A nanobody against an HTH cro/C1-type domain-containing protein

We start with a nanobody that sits with its first binding loop, CDR1, against a helix of its target, an HTH cro/C1-type domain-containing protein. Every structure and outcome here comes from computation, and none from experiment.

The target sequence is: MVRVPLTAEELERGQRLGELLRSARGDMSMVTVAFDAGISVETLRKIETGRIATPAFFTIAAVARVLDLSLDDVAAVVTFGPVSTS

The starting nanobody is: EVQLVESGGGLVQPGGSLRLSCAASGFIIIYIKISWVRQAPGKGLEWIGRIGIGGSVEYNPSLESLVTISRDNSKNTLYLQMNSLRAEDTATYYCARDGGRAKGPGSLDDLHVWGQGTTVTVSS

Computed backbone of the complex, before any changes:
Amino acid sequence: MVRVPLTAEELERGQRLGELLRSARGDMSMVTVAFDAGISVETLRKIETGRIATPAFFTIAAVARVLDLSLDDVAAVVTFGPVSTS
Amino acid sequence: EVQLVESGGGLVQPGGSLRLSCAASGFIIIYIKISWVRQAPGKGLEWIGRIGIGGSVEYNPSLESLVTISRDNSKNTLYLQMNSLRAEDTATYYCARDGGRAKGPGSLDDLHVWGQGTTVTVSS
Repeated sequence: MVRVPLTAEELERGQRLGELLRSARGDMSMVTVAFDAGISVETLRKIETGRIATPAFFTIAAVARVLDLSLDDVAAVVTFGPVSTS
Repeated sequence: EVQLVESGGGLVQPGGSLRLSCAASGFIIIYIKISWVRQAPGKGLEWIGRIGIGGSVEYNPSLESLVTISRDNSKNTLYLQMNSLRAEDTATYYCARDGGRAKGPGSLDDLHVWGQGTTVTVSS
């Protein structure tokens, strides 16, 4: 199988990743973050908006490092979703 | 613009209860660690607790029986419920994004994007 449509779960996972990275970036410049992570601004934009639902691991790791995010927290949010507790 | 705005402070009698709100804009709170901190008049900052990315909550052990941190994701808002209030709880209460990577009580140096604070006065 050369290409398979993304499942609903895979799309939701990409959306959560994008929301996490965008929230962590906050008011930081997208240009600066992309440069420091070694990717294009357009690639970062697509990741943050969920247009790239399955980025390469090393791309995620580079962005997370720039944003000072724990990879364990990223993996938990992306794979299982944030836990809604009070 | 990334902002946190505290509200819900006021005058309360000893033994009373109060719920403070921390409304977030410019980011989604379920993805960000956020701490509650307070400063009594003439005193230093005291860390109250933190809600983590996964929704787990850590408390200052000395305050754990008195406070509860919760959130309403649909309102992008964090809460601090305080019970059995005493005069010693008179303070300005702040929420702040917590950039710390270590578990346990956060360093005040790791706190960013502070709100303006809401003042609680516990008086007869």

Numbering runs sequentially along each chain, without an antibody scheme. In CDR1, Phe27, Ile28, Tyr31 and Ile32 together cover the target's Glu19, Leu20, Ser23 and Ala24. Framework Val2 lies against target Gly26 and Asp27, and Ile53 in CDR2 meets target Asp73. From CDR3, Arg97 hydrogen-bonds to the target backbone at Ser23 and Ala24, while Arg101 forms a salt bridge with target Asp68.

1. The first round puts phenylalanine in place of the binder's Tyr31, and the design ranks far lower. Tyrosine hydrogen-bonds to target Glu19 and rests against Glu19, Leu20 and Val77, whereas the variant cannot be placed reliably. Only the hydroxyl is removed, which suggests that its hydrogen bond matters.

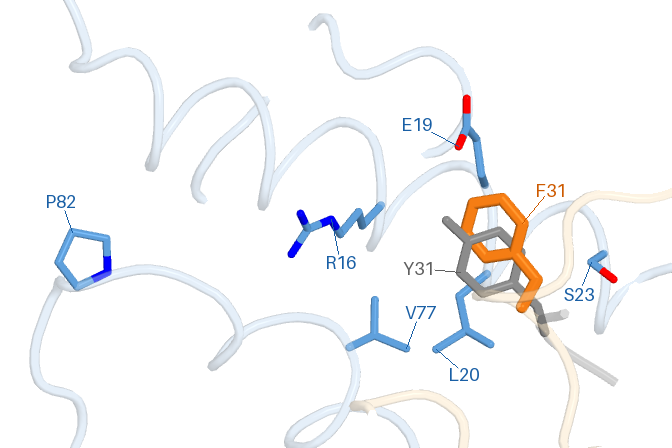
Phenylalanine (orange) in place of Tyr31 (gray), with target residues including Glu19, Leu20 and Val77 in blue. Throughout, dashed lines are the polar contacts of just the one model drawn; some don't hold up in repeat predictions, and the text doesn't count them.

2. With serine in place of Tyr31, the nanobody is predicted to bind far more weakly. No dependable binding arrangement emerges. Serine has a hydroxyl, but it is probably too short to reach target Glu19 or to cover Leu20 and Val77 as the ring does.

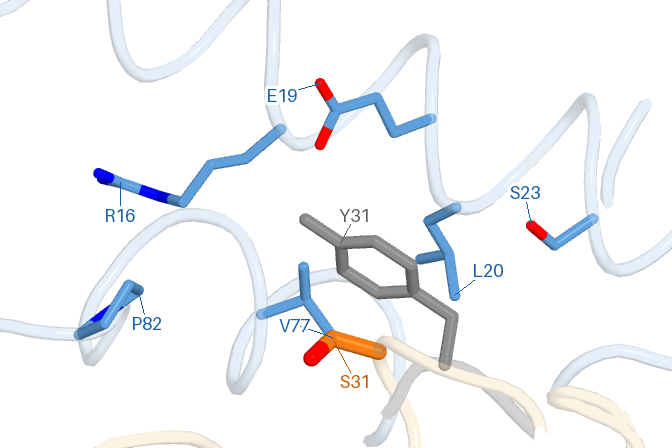
Serine in place of Tyr31, near target Glu19, Leu20 and Val77.

3. Tryptophan in place of Phe27, also in CDR1, underperforms badly in silico. Phenylalanine leans on target Ser23, and with tryptophan the docking becomes uncertain. The larger double ring may not fit beside the helix.

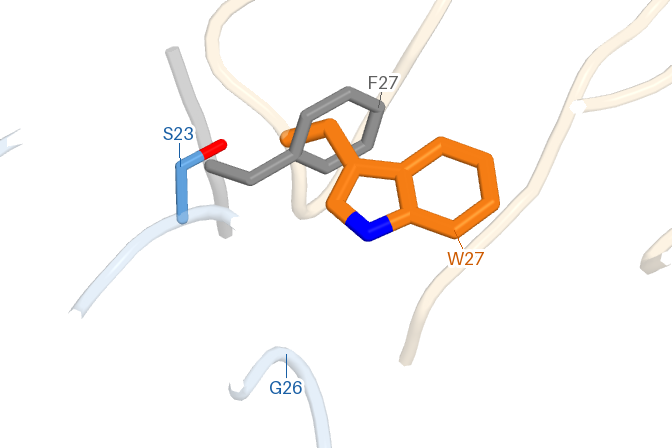
Tryptophan in place of Phe27, beside target Ser23 and Gly26.

4. In CDR3, glutamine in place of Gly99 ranks much worse. Glycine only grazes target Asp68, and the variant has no trustworthy placement, so the contacts explain little. Perhaps the loop needs glycine's small size or backbone freedom.

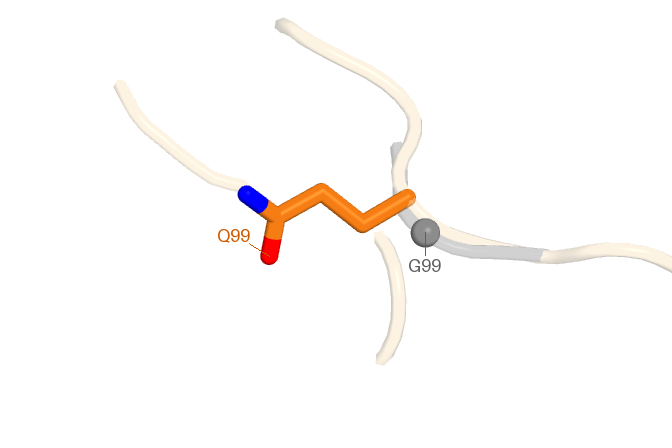
Glutamine in place of Gly99, with no target residue close enough to show.

5. Back in CDR1, asparagine in place of Ile28 ranks far lower. Isoleucine lies against target Glu19 while its backbone hydrogen-bonds to Ser23. The variant finds no convincing position, possibly because a polar amide is a poor substitute for that nonpolar surface.

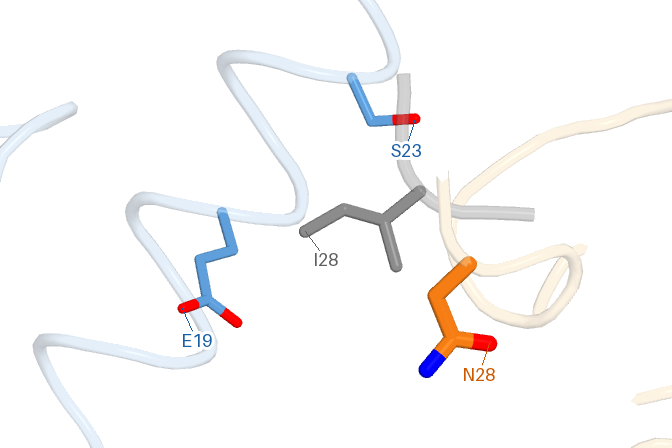
Asparagine in place of Ile28, with target Glu19 and Ser23.

6. Methionine in place of Ile34, at the end of CDR1, outperforms the starting design in silico. Neither side chain holds a steady contact with the target, but contacts appear elsewhere. Binder Ile53 reaches target Val77, binder Arg71 makes a backbone-to-backbone hydrogen bond with target Thr85, and binder Asn73 makes a backbone hydrogen bond to target Ser84. The effect is presumably indirect, through packing within the nanobody. This variant becomes our working design.

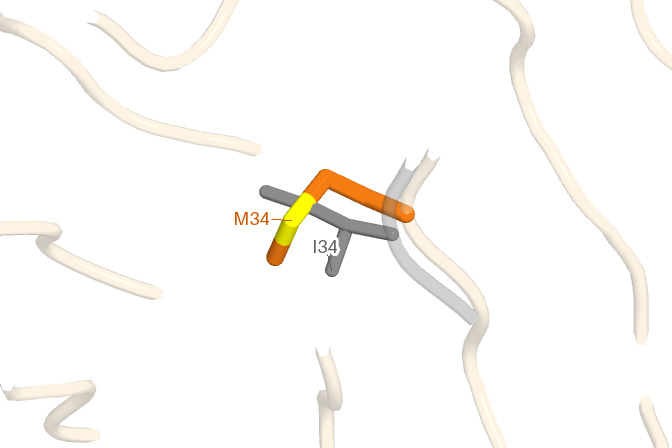
Methionine in place of Ile34, with no target residue close enough to show.

7. Leucine in place of Ile28 ranks lower than the working design. It keeps both the contact with target Glu19 and the backbone bond to Ser23, yet the binder's hydrogen bonds to target Ser84 and Thr85 disappear. Moving the side chain's branch point may shift how the whole nanobody sits.

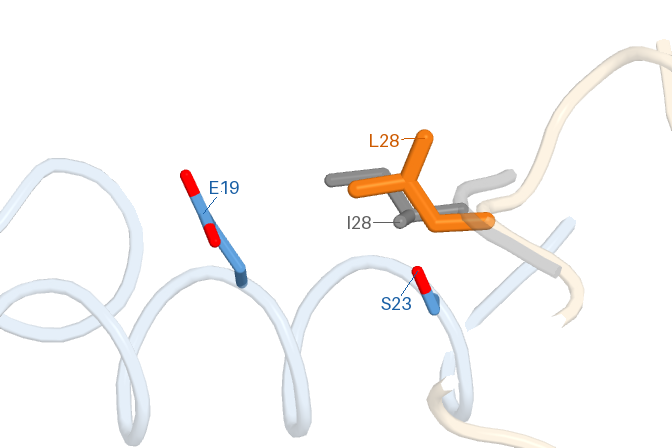
Leucine in place of Ile28, with target Glu19 and Ser23.

8. Next comes valine in place of Ile32, and predicted binding is much weaker. This CDR1 isoleucine covers target Ser23 and Ala24, and without it the complex is poorly defined. Valine is just one carbon smaller, so the fit here appears to be close.

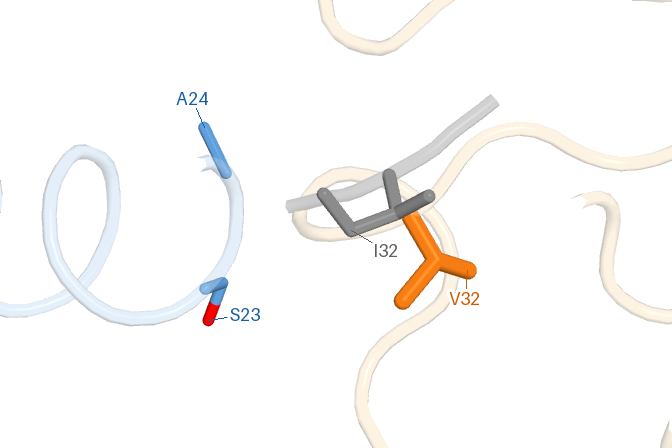
Valine in place of Ile32, beside target Ser23 and Ala24.

9. Methionine in place of Ile30 ranks far worse. This CDR1 position touches Pro82 in a target loop, and the mutation leaves no reliable complex to inspect. A compact, branched side chain may suit the proline ring better than a long, flexible one.

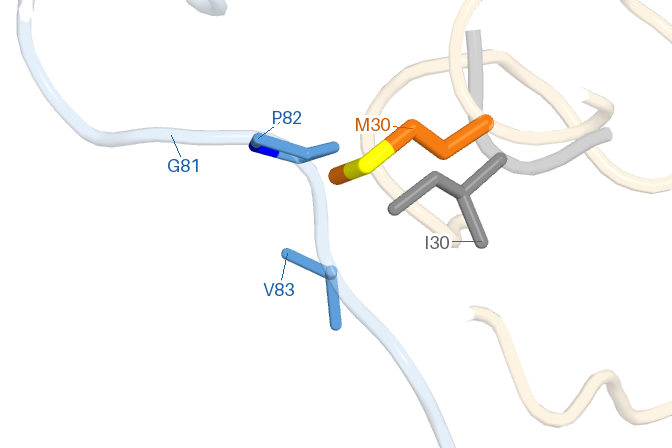
Methionine in place of Ile30, overlaid on the earlier design's pose near target Gly81, Pro82 and Val83.

10. With histidine in place of Ile28, the design underperforms by a wide margin in silico. The contacts with target Glu19 and Ser23 give way to an uncertain placement. Like asparagine, histidine brings polarity and a different shape, and either could be the cause.

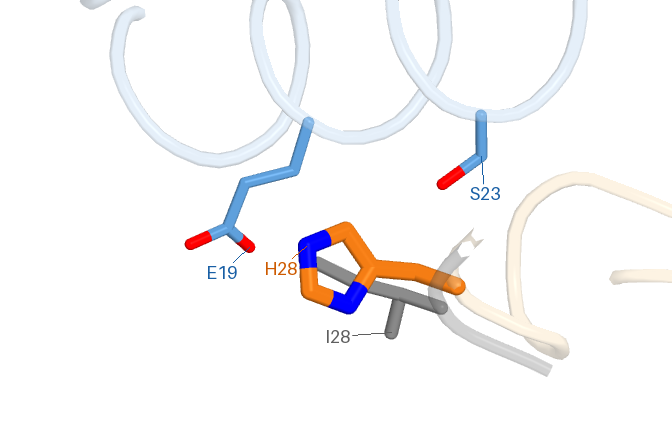
Histidine in place of Ile28, overlaid on the earlier design's pose with target Glu19 and Ser23.

11. Asparagine in place of Tyr31 ranks much lower. In the working design, tyrosine touches target Pro82 as well as Glu19, Leu20 and Val77, while the variant has no clear seat. Asparagine can form hydrogen bonds, but it probably cannot span this patch.

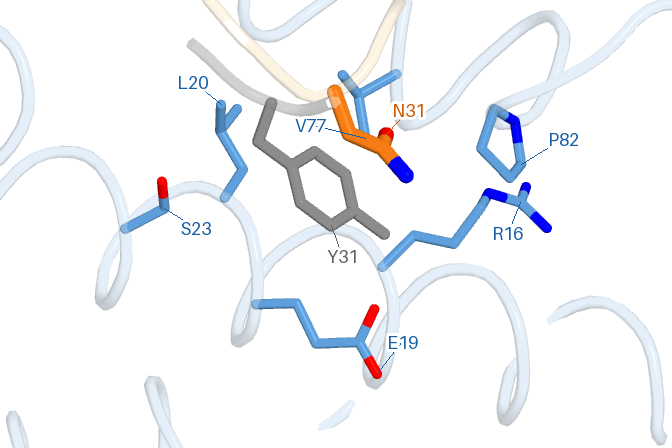
Asparagine in place of Tyr31, near target Glu19, Leu20, Val77 and Pro82.

12. A design with lysine in place of Tyr31 is predicted to bind far more weakly. Lysine could in principle pair with target Glu19, but no credible arrangement replaces the tyrosine contacts. A positive charge seems unable to stand in for a ring that both packs and presents a hydroxyl.

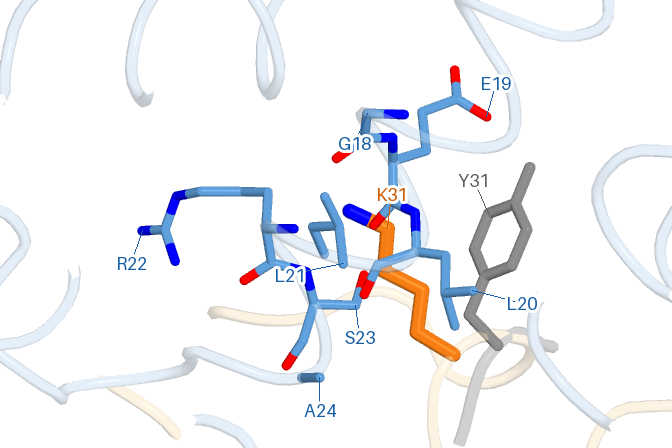
Lysine in place of Tyr31, overlaid on the earlier design's pose beside target Gly18 through Ala24.

13. Alanine in place of Ile28 ranks far worse. The backbone bond to target Ser23 remains chemically possible, yet the nanobody's position becomes doubtful. A lone methyl group likely offers too little surface against target Glu19.

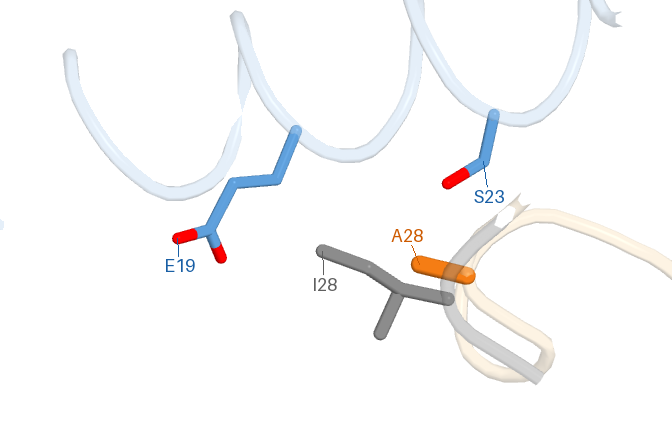
Alanine in place of Ile28, overlaid on the earlier design's pose with target Glu19 and Ser23.

14. In CDR3, lysine in place of Arg97 underperforms heavily in silico. The working design's arginine hydrogen-bonds to the backbone of target Ser23, whereas the lysine variant does not dock convincingly. Both are positive, so the reach and geometry of arginine's guanidinium group probably matter.

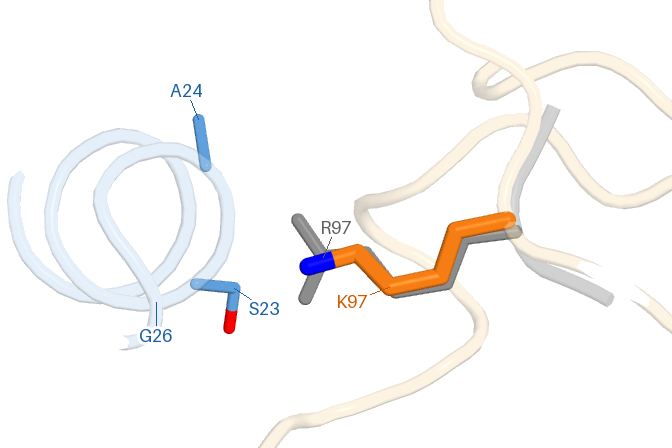
Lysine in place of Arg97, near target Ser23, Ala24 and Gly26.

15. With asparagine in place of Gly100, also in CDR3, the nanobody is predicted to bind more tightly. Glycine has no lasting contact, while asparagine hydrogen-bonds to the backbone of target Leu67 and rests against Leu69. Next door, binder Arg101 gains packing against target Asp68. A short amide seems well suited to the backbone available where this target helix ends. The mutation joins Met34 in the working design.

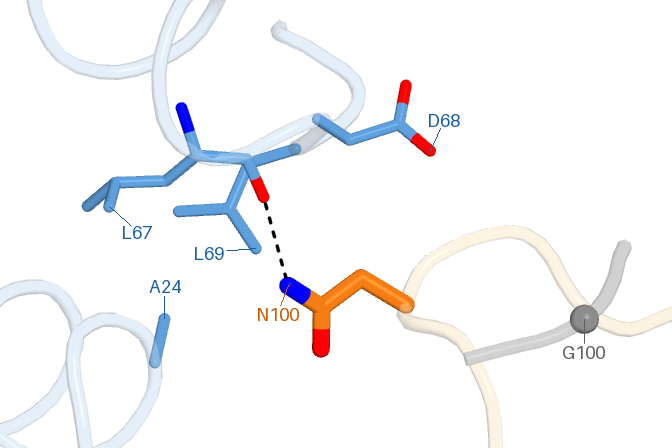
Asparagine in place of Gly100, with the earlier binder overlaid on the new pose near target Leu67, Asp68 and Leu69.

16. Isoleucine in place of Arg101 ranks far lower. It still touches target Asp68, but loses arginine's salt bridge to that residue and its hydrogen bond to the Leu69 backbone. A new salt bridge between binder Lys33 and target Asp73 apparently does not compensate. This acidic loop seems to favor a positively charged hydrogen-bond donor.

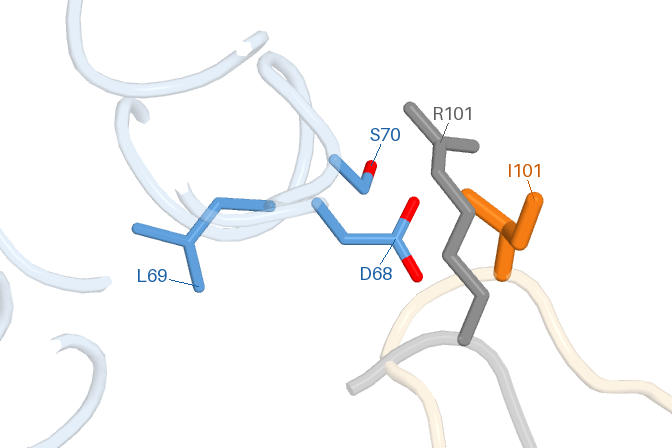
Isoleucine in place of Arg101, beside target Asp68, Leu69 and Ser70.

The best design overall comes from round 15, with methionine in place of Ile34 and asparagine in place of Gly100. It ranks far higher than the start, and its interface is predicted with moderate confidence.

Its sequence is: EVQLVESGGGLVQPGGSLRLSCAASGFIIIYIKMSWVRQAPGKGLEWIGRIGIGGSVEYNPSLESLVTISRDNSKNTLYLQMNSLRAEDTATYYCARDGNRAKGPGSLDDLHVWGQGTTVTVSS

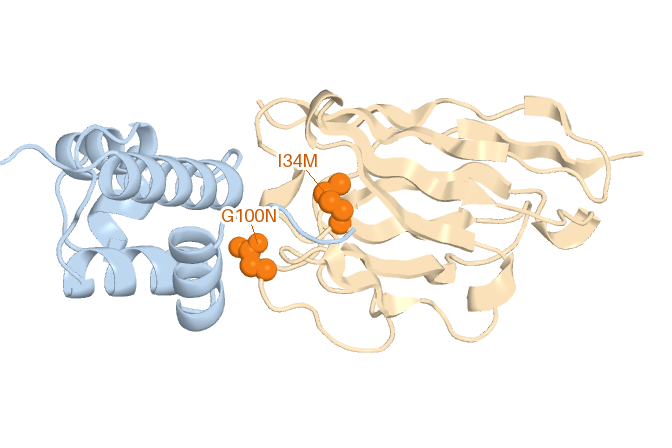
The final complex, with the target pale blue, the binder pale orange, and the Met34 and Asn100 side chains as orange spheres.

So what does this target want from a binder? Along its helix from Glu19 to Ala24, the predictions favor a closely fitted, largely nonpolar CDR1: phenylalanine at 27, isoleucines at 28 and 32, and a tyrosine at 31 that supplies both ring and hydroxyl. Binder Ile30 extends that surface to target Pro82. Binder Val2 and Ile53 also make contact, though neither is varied. Methionine is favored at 34, probably indirectly, although the contacts that arrive with it are not among those of the final interface.

From CDR3, the predictions favor polar side chains that engage the target's backbone: Arg97 for target Ser23, Asn100 for target Leu67, and Arg101 for target Leu69, with its charge paired to Asp68. Position 99 fares better as glycine than as glutamine. The changes to avoid, on these predictions, are giving up either arginine and altering the size, shape or polarity of the CDR1 contact residues, even with a close chemical relative.